Target, a DUF6314 domain-containing protein from Pseudooceanicola: MNLNDFEGIWALERQVSNAIGPDAVFAGHARFVQDEEGLILTEEGRMTIEGQVPMQGVRQYLWRQEGADIVVLFDDGRFFHRFHPDGTPEAGHDCAPDVYQVAYDFTAWPVWTARWQVVGPRKDYLMTSRYTRA

Starting binder, a nanobody (VHH): QVQLQESGGGLVQAGGSLRLSCKASGIDTIFSQMTWYRQAPGKERELVALILADGFRFTVDSVKGRFTISRDNVQNTVYLEMNNLKPEDTAVYYCNAQSYDEPDDYWGQGTQVTVSS

Co-folded model of the target and the binder:
């Protein structure tokens, strides 16, 4: 696969398993839209944290093709991580003092998943996201 | 010493707009989370919106589509853009920040928002 295979709208279901706080679920959409250099990913949806008022959540990343790899940038252009969009790639990012690790699974395309493990002084959670064509 | 200073509050007619700012000073640290709370007289302080270090933003349903939280890391400032204001938005608005290194949160002194009908 390459960057353009992601373009369009995806249904997004996300679960957060939190070791030091309440669990959460998120349901919404991921939208990949072309910009001048690749795709802008916007994730938008509803976060439900146990025992709390539901919230609307939004985040953006920039996705870029570099050879056979996809490079993911934060919305201000700083590097986040890179991966090969095939099979079950893994990547990491040190945002000291936090450590981010992601495992993607593209083996059931067009259904794909991202599993994030985030560990730091105030964080200890596993976030699993499932993307399906909308 | 870290200090949070809110500004941008005031008196506004229903349907109007305000932009609140929360400037952090005293330390050159990126906060892990910055949050806007509000407290109306006689009520408990409630969460309004928050933004994480990775740019993930959240808002509560009562302000969905009307309030937007944003962050300027160069200015070390968090904003709350408030549109289509209603009388029930009247409250003191507080900025809160969590750092990576400190166990306690930081709080500003608050800024009053009053929405007249």

The site centres on a target strand running from M55 to R59, with F26, M47 and Y61 nearby, and extends to a patch that includes C95, P97, D98, P121 and R122. The nanobody's CDR2 pairs with the strand through backbone hydrogen bonds, while CDR3 lies against the patch. Residues are numbered sequentially along each chain, not by an antibody scheme. All structures and binding outcomes here are computed, not measured. Each trial mutates the template, the best design so far, and is compared with it.

Trial 1 introduces L50Y and D54E in CDR2 and is predicted to weaken binding. Binder residue 50 packs on target M55 either way. The longer E54 reaches target Y61, Y100 and K123, making hydrogen bonds and a salt bridge that D54 lacks. However, binder F56 loses its packing on target F26, G57 and V58, which may outweigh these gains. The template is unchanged.

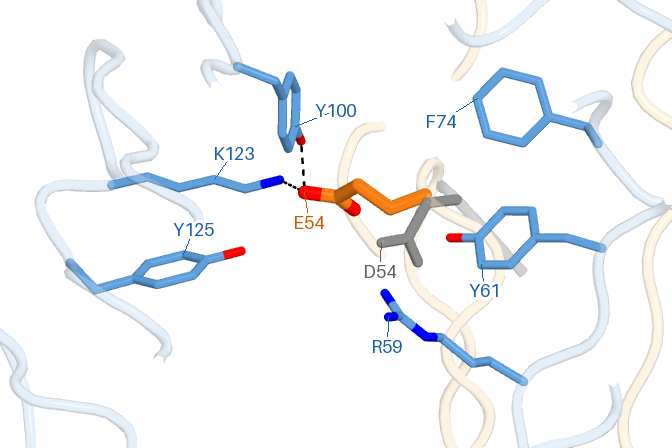
D54E near target R59, Y61, Y100 and K123, with the old side chain gray, the new one orange and target residues blue. Each close-up shows one of several predicted models, with close polar atoms joined by dashes; only those that persist from model to model count as bonds in the text.

Trial 2, T59Y in CDR2, leaves predicted binding about the same and is not retained. Both residues hydrogen-bond to target Q56 backbone to backbone, an interaction that needs no particular side chain.

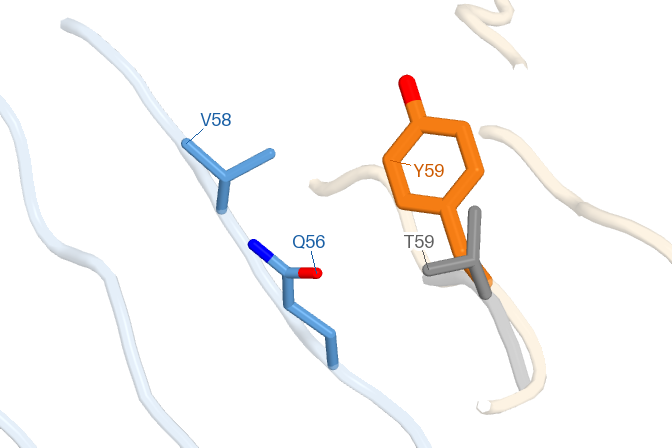
T59Y with target Q56 and V58.

In trial 3, F58I in CDR2 and D105R in CDR3 are predicted to destabilize the complex, and the template stands. Binder I58 keeps the packing on target M47 and M55 but not G57. Binder D105 only grazes target R122, and R105 makes no steady contact. Binder P103 also loses its backbone hydrogen bond to R122. A positive charge near that arginine may be unfavorable, but the mutations are not separated here.

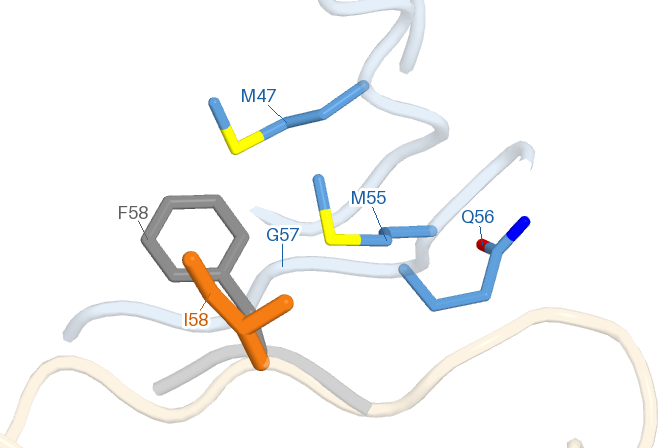
F58I with target M47, M55, Q56 and G57.

Trial 4 makes D104S in CDR3, with no clear effect on predicted binding. The aspartate is only marginally in contact with target R122 and the serine has no steady partner, so little seems to be at stake. The mutation is dropped.

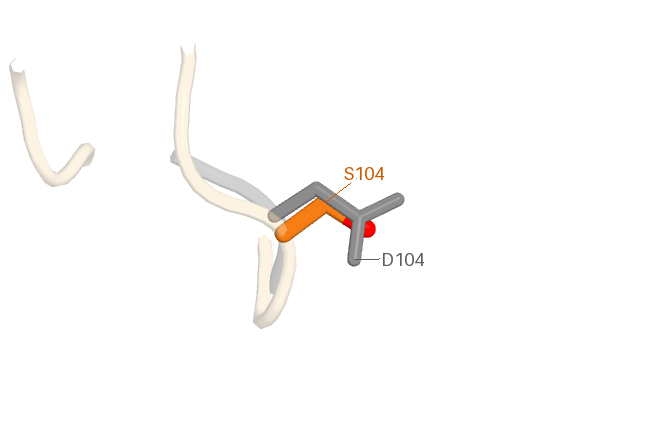
D104S, with no target residue close enough to be drawn.

Trial 5 combines F31N in CDR1 with Y100H in CDR3 and is predicted to strengthen binding. Binder F31 has no steady contact, whereas N31 just reaches target C95. Binder Y100 packs on target P97 and D98, while H100 only brushes P97, P121 and R122. Elsewhere, binder I30 now packs on target R78, and binder D54 gains a salt bridge with target R59 and a hydrogen bond to Y61. Smaller side chains may let the loops settle more favorably, though neither mutation can be credited alone. Both enter the template.

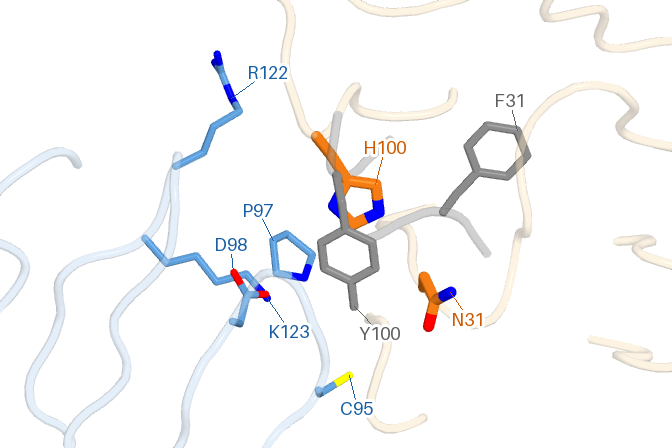
Y100H and F31N with target C95, P97, D98 and R122.

In trial 6, F56Y in CDR2 and D101W in CDR3 are predicted to weaken binding. Binder Y56 keeps the packing on target F26, G57, V58 and R59, and adds hydrogen bonds to R14 and E43. Binder W101 packs on target P97 and P121, whereas D101 only grazes R122. These added contacts do not explain the outcome, and neither mutation is kept.

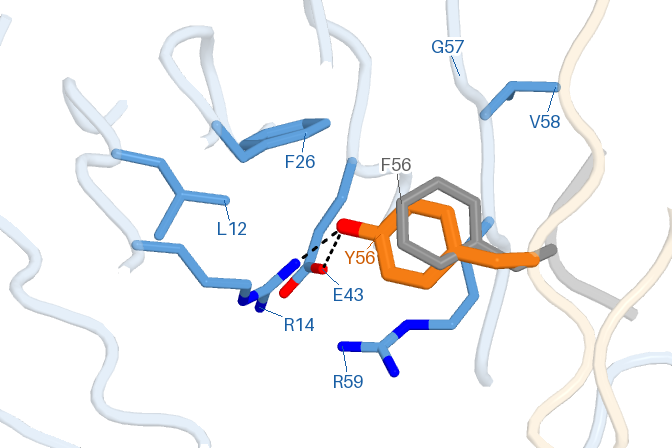
F56Y with target R14, F26, E43 and R59.

Trial 7, F56M alone, is predicted to stabilize the complex. Binder M56 packs on the same target residues as the phenylalanine, and the hydrogen bond from binder D54 to target Y61 becomes a backbone one. A flexible, unbranched hydrophobic chain plausibly fits this surface better than a rigid ring. M56 is carried forward.

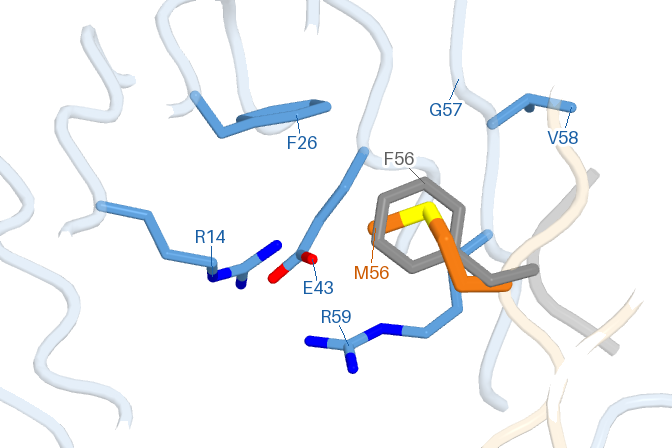
F56M with target F26, G57, V58 and R59.

Trial 8 pairs G55W with R57H in CDR2 and is predicted to destabilize the complex severely. In the template, binder G55 skims target V58 and R59, and binder R57 packs on V58 and pairs with its backbone. The mutant cannot be placed reliably, so its contacts are unknown. Tryptophan may overcrowd a turn that suits glycine, but R57H could also contribute. Both are discarded.

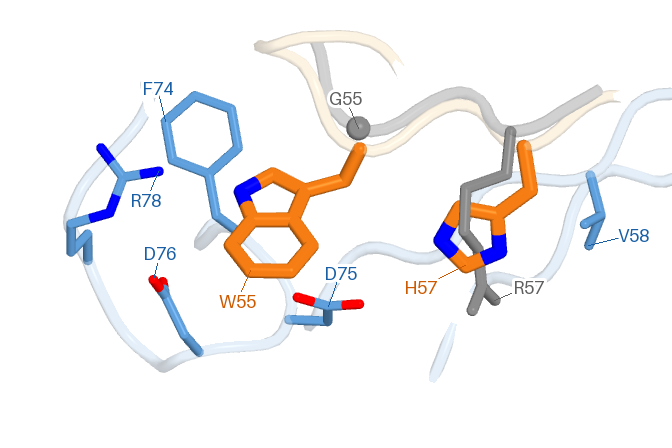
G55W and R57H with target V58, F74, D76 and R78.

With T59V in CDR2 and S99G in CDR3, trial 9 is predicted to bind about as well as the template, which stays. Binder V59 preserves the backbone pairing with target Q56, as tyrosine does. Binder G99 forms a backbone hydrogen bond to target R122, which S99 only grazes, without evident net benefit.

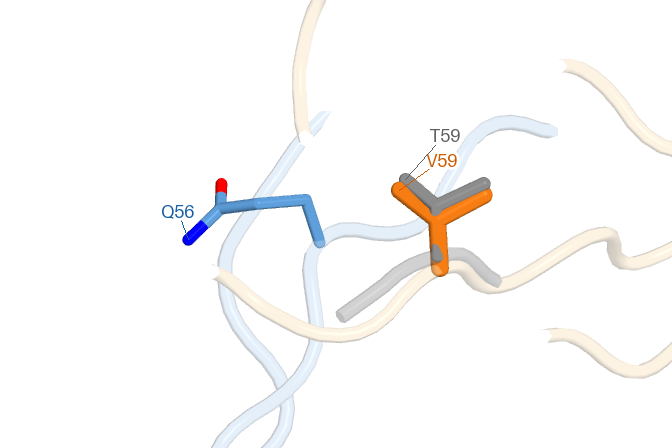
T59V with target Q56.

Trial 10, F58Q with D101Q, is predicted to weaken binding and is not adopted. Binder Q58 holds target M55 but loses M47 and G57, and binder Q101 gives up faint contacts with target P121 and R122. Binder N31, D54 and M56 also lose contacts. A polar amide is probably a poor partner for the target methionines, although its effect is not isolated.

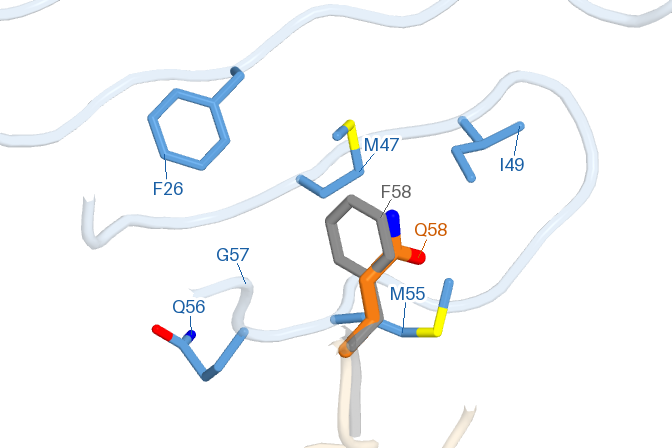
F58Q with target F26, M47, M55 and G57.

In trial 11, N31G and M56I are predicted to weaken binding sharply. Binder G31 loses the packing that N31 has by now established on target C95. Binder I56 retains only target R59, and binder D54 loses its bonds to target R59 and Y61. Isoleucine branches next to the backbone and may lack the reach of methionine or phenylalanine, though N31G may share responsibility. The template is kept.

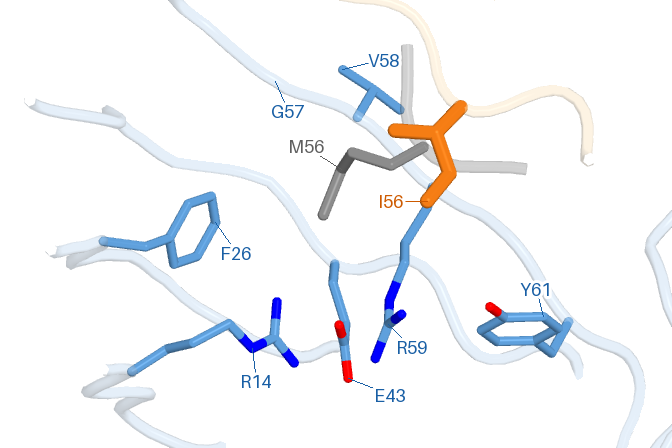
M56I with target F26, G57, V58 and R59.

Trial 12 joins I30F in CDR1 to F58I and is predicted to stabilize the complex. Binder F30 packs on target R78, as I30 does, offering a flat face that can suit arginine. Binder I58 keeps target M47 and M55 and loses G57. The framework engages further: binder L47 takes over from L50 on target M55, V60 packs on target V53, and D61 pairs with the backbone of target P54. F58I also features in trial 3, where the outcome is the opposite, so the accompanying mutation or the template evidently matters. Both mutations are carried forward.

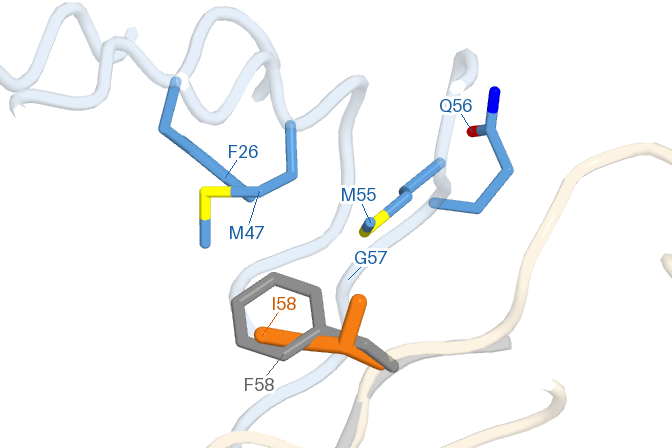
F58I with target M47, M55, Q56 and G57.

Trial 13 introduces N31D and A53D and leaves the predicted stability of the complex essentially unchanged. Binder D31 still packs on target C95. In CDR2, binder A53 only skims target F74, Y100 and K123, whereas D53 forms a salt bridge with K123 but sits near the like charge of target D98. These effects may cancel. Neither mutation is retained.

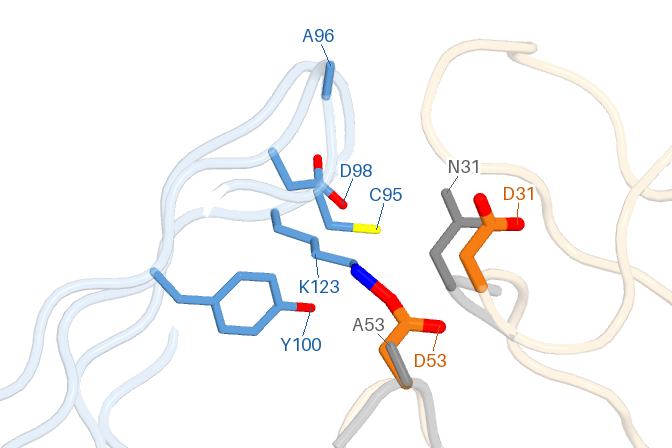
A53D and N31D with target C95, D98 and K123.

Trial 14, A53K alone, is predicted to destabilize the complex greatly. Binder K53 packs on target C95, but binder N31 loses that contact, F30 leaves target R78, and D54 loses its hydrogen bond to target Y61. Since the shorter aspartate appears tolerated, lysine's length, or its positive charge near target K123, probably displaces the loops. A53 stays.

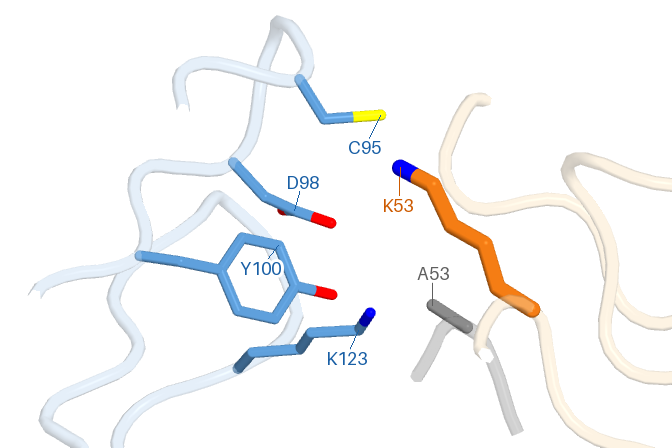
A53K with target C95, D98, Y100 and K123.

Trial 15, D101V in CDR3, neither strengthens nor weakens predicted binding appreciably. Both side chains pack on target P121, suggesting that the charge is dispensable, and binder P103 regains its backbone hydrogen bond to target R122. The template is unchanged.

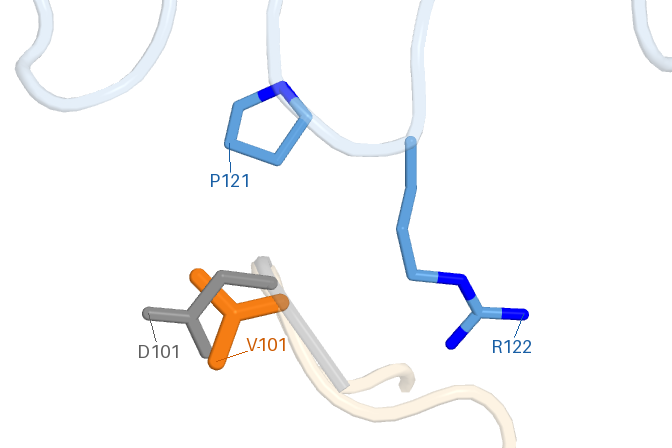
D101V with target P121 and R122.

The best design is that of trial 12, carrying I30F, F31N, F56M, F58I and Y100H. It is predicted to bind far more strongly than the starting nanobody, with a confidently modelled interface.

Final sequence: QVQLQESGGGLVQAGGSLRLSCKASGIDTFNSQMTWYRQAPGKERELVALILADGMRITVDSVKGRFTISRDNVQNTVYLEMNNLKPEDTAVYYCNAQSHDEPDDYWGQGTQVTVSS

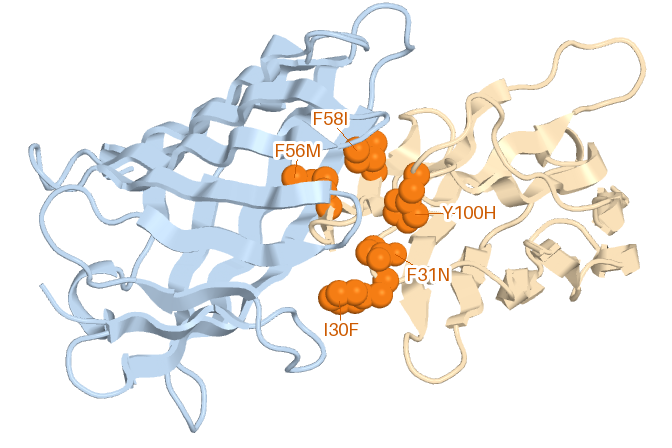
The final complex, with the target pale blue, the binder pale orange and side chains that differ from the start as orange spheres.

For this target, the predictions favor a binder that pairs its backbone with the exposed strand and adjoining loop: binder 57, 59 and 61 meet target V58, Q56 and P54, and the side chain at 59 can vary. Binder 56 does best with methionine against target F26 and G57 to R59, the only gain traced to a single mutation. Binder 58 suits a hydrophobic residue against target M47 and M55, and D54 supplies a short acidic partner for target R59. The favored design also places F30 on target R78, a small polar residue at 31 on C95, and H100 on P97, with CDR3 backbone bonds and acidic D105 holding target R122.

The predictions argue most clearly against lysine at binder 53. From paired mutations only, they also caution against bulk at 55, isoleucine or tyrosine at 56, glutamine at 58, glycine at 31 and arginine at 105. Extra hydrogen bonds and salt bridges do not by themselves improve predicted binding, and preserving the packing along the target strand appears to matter more.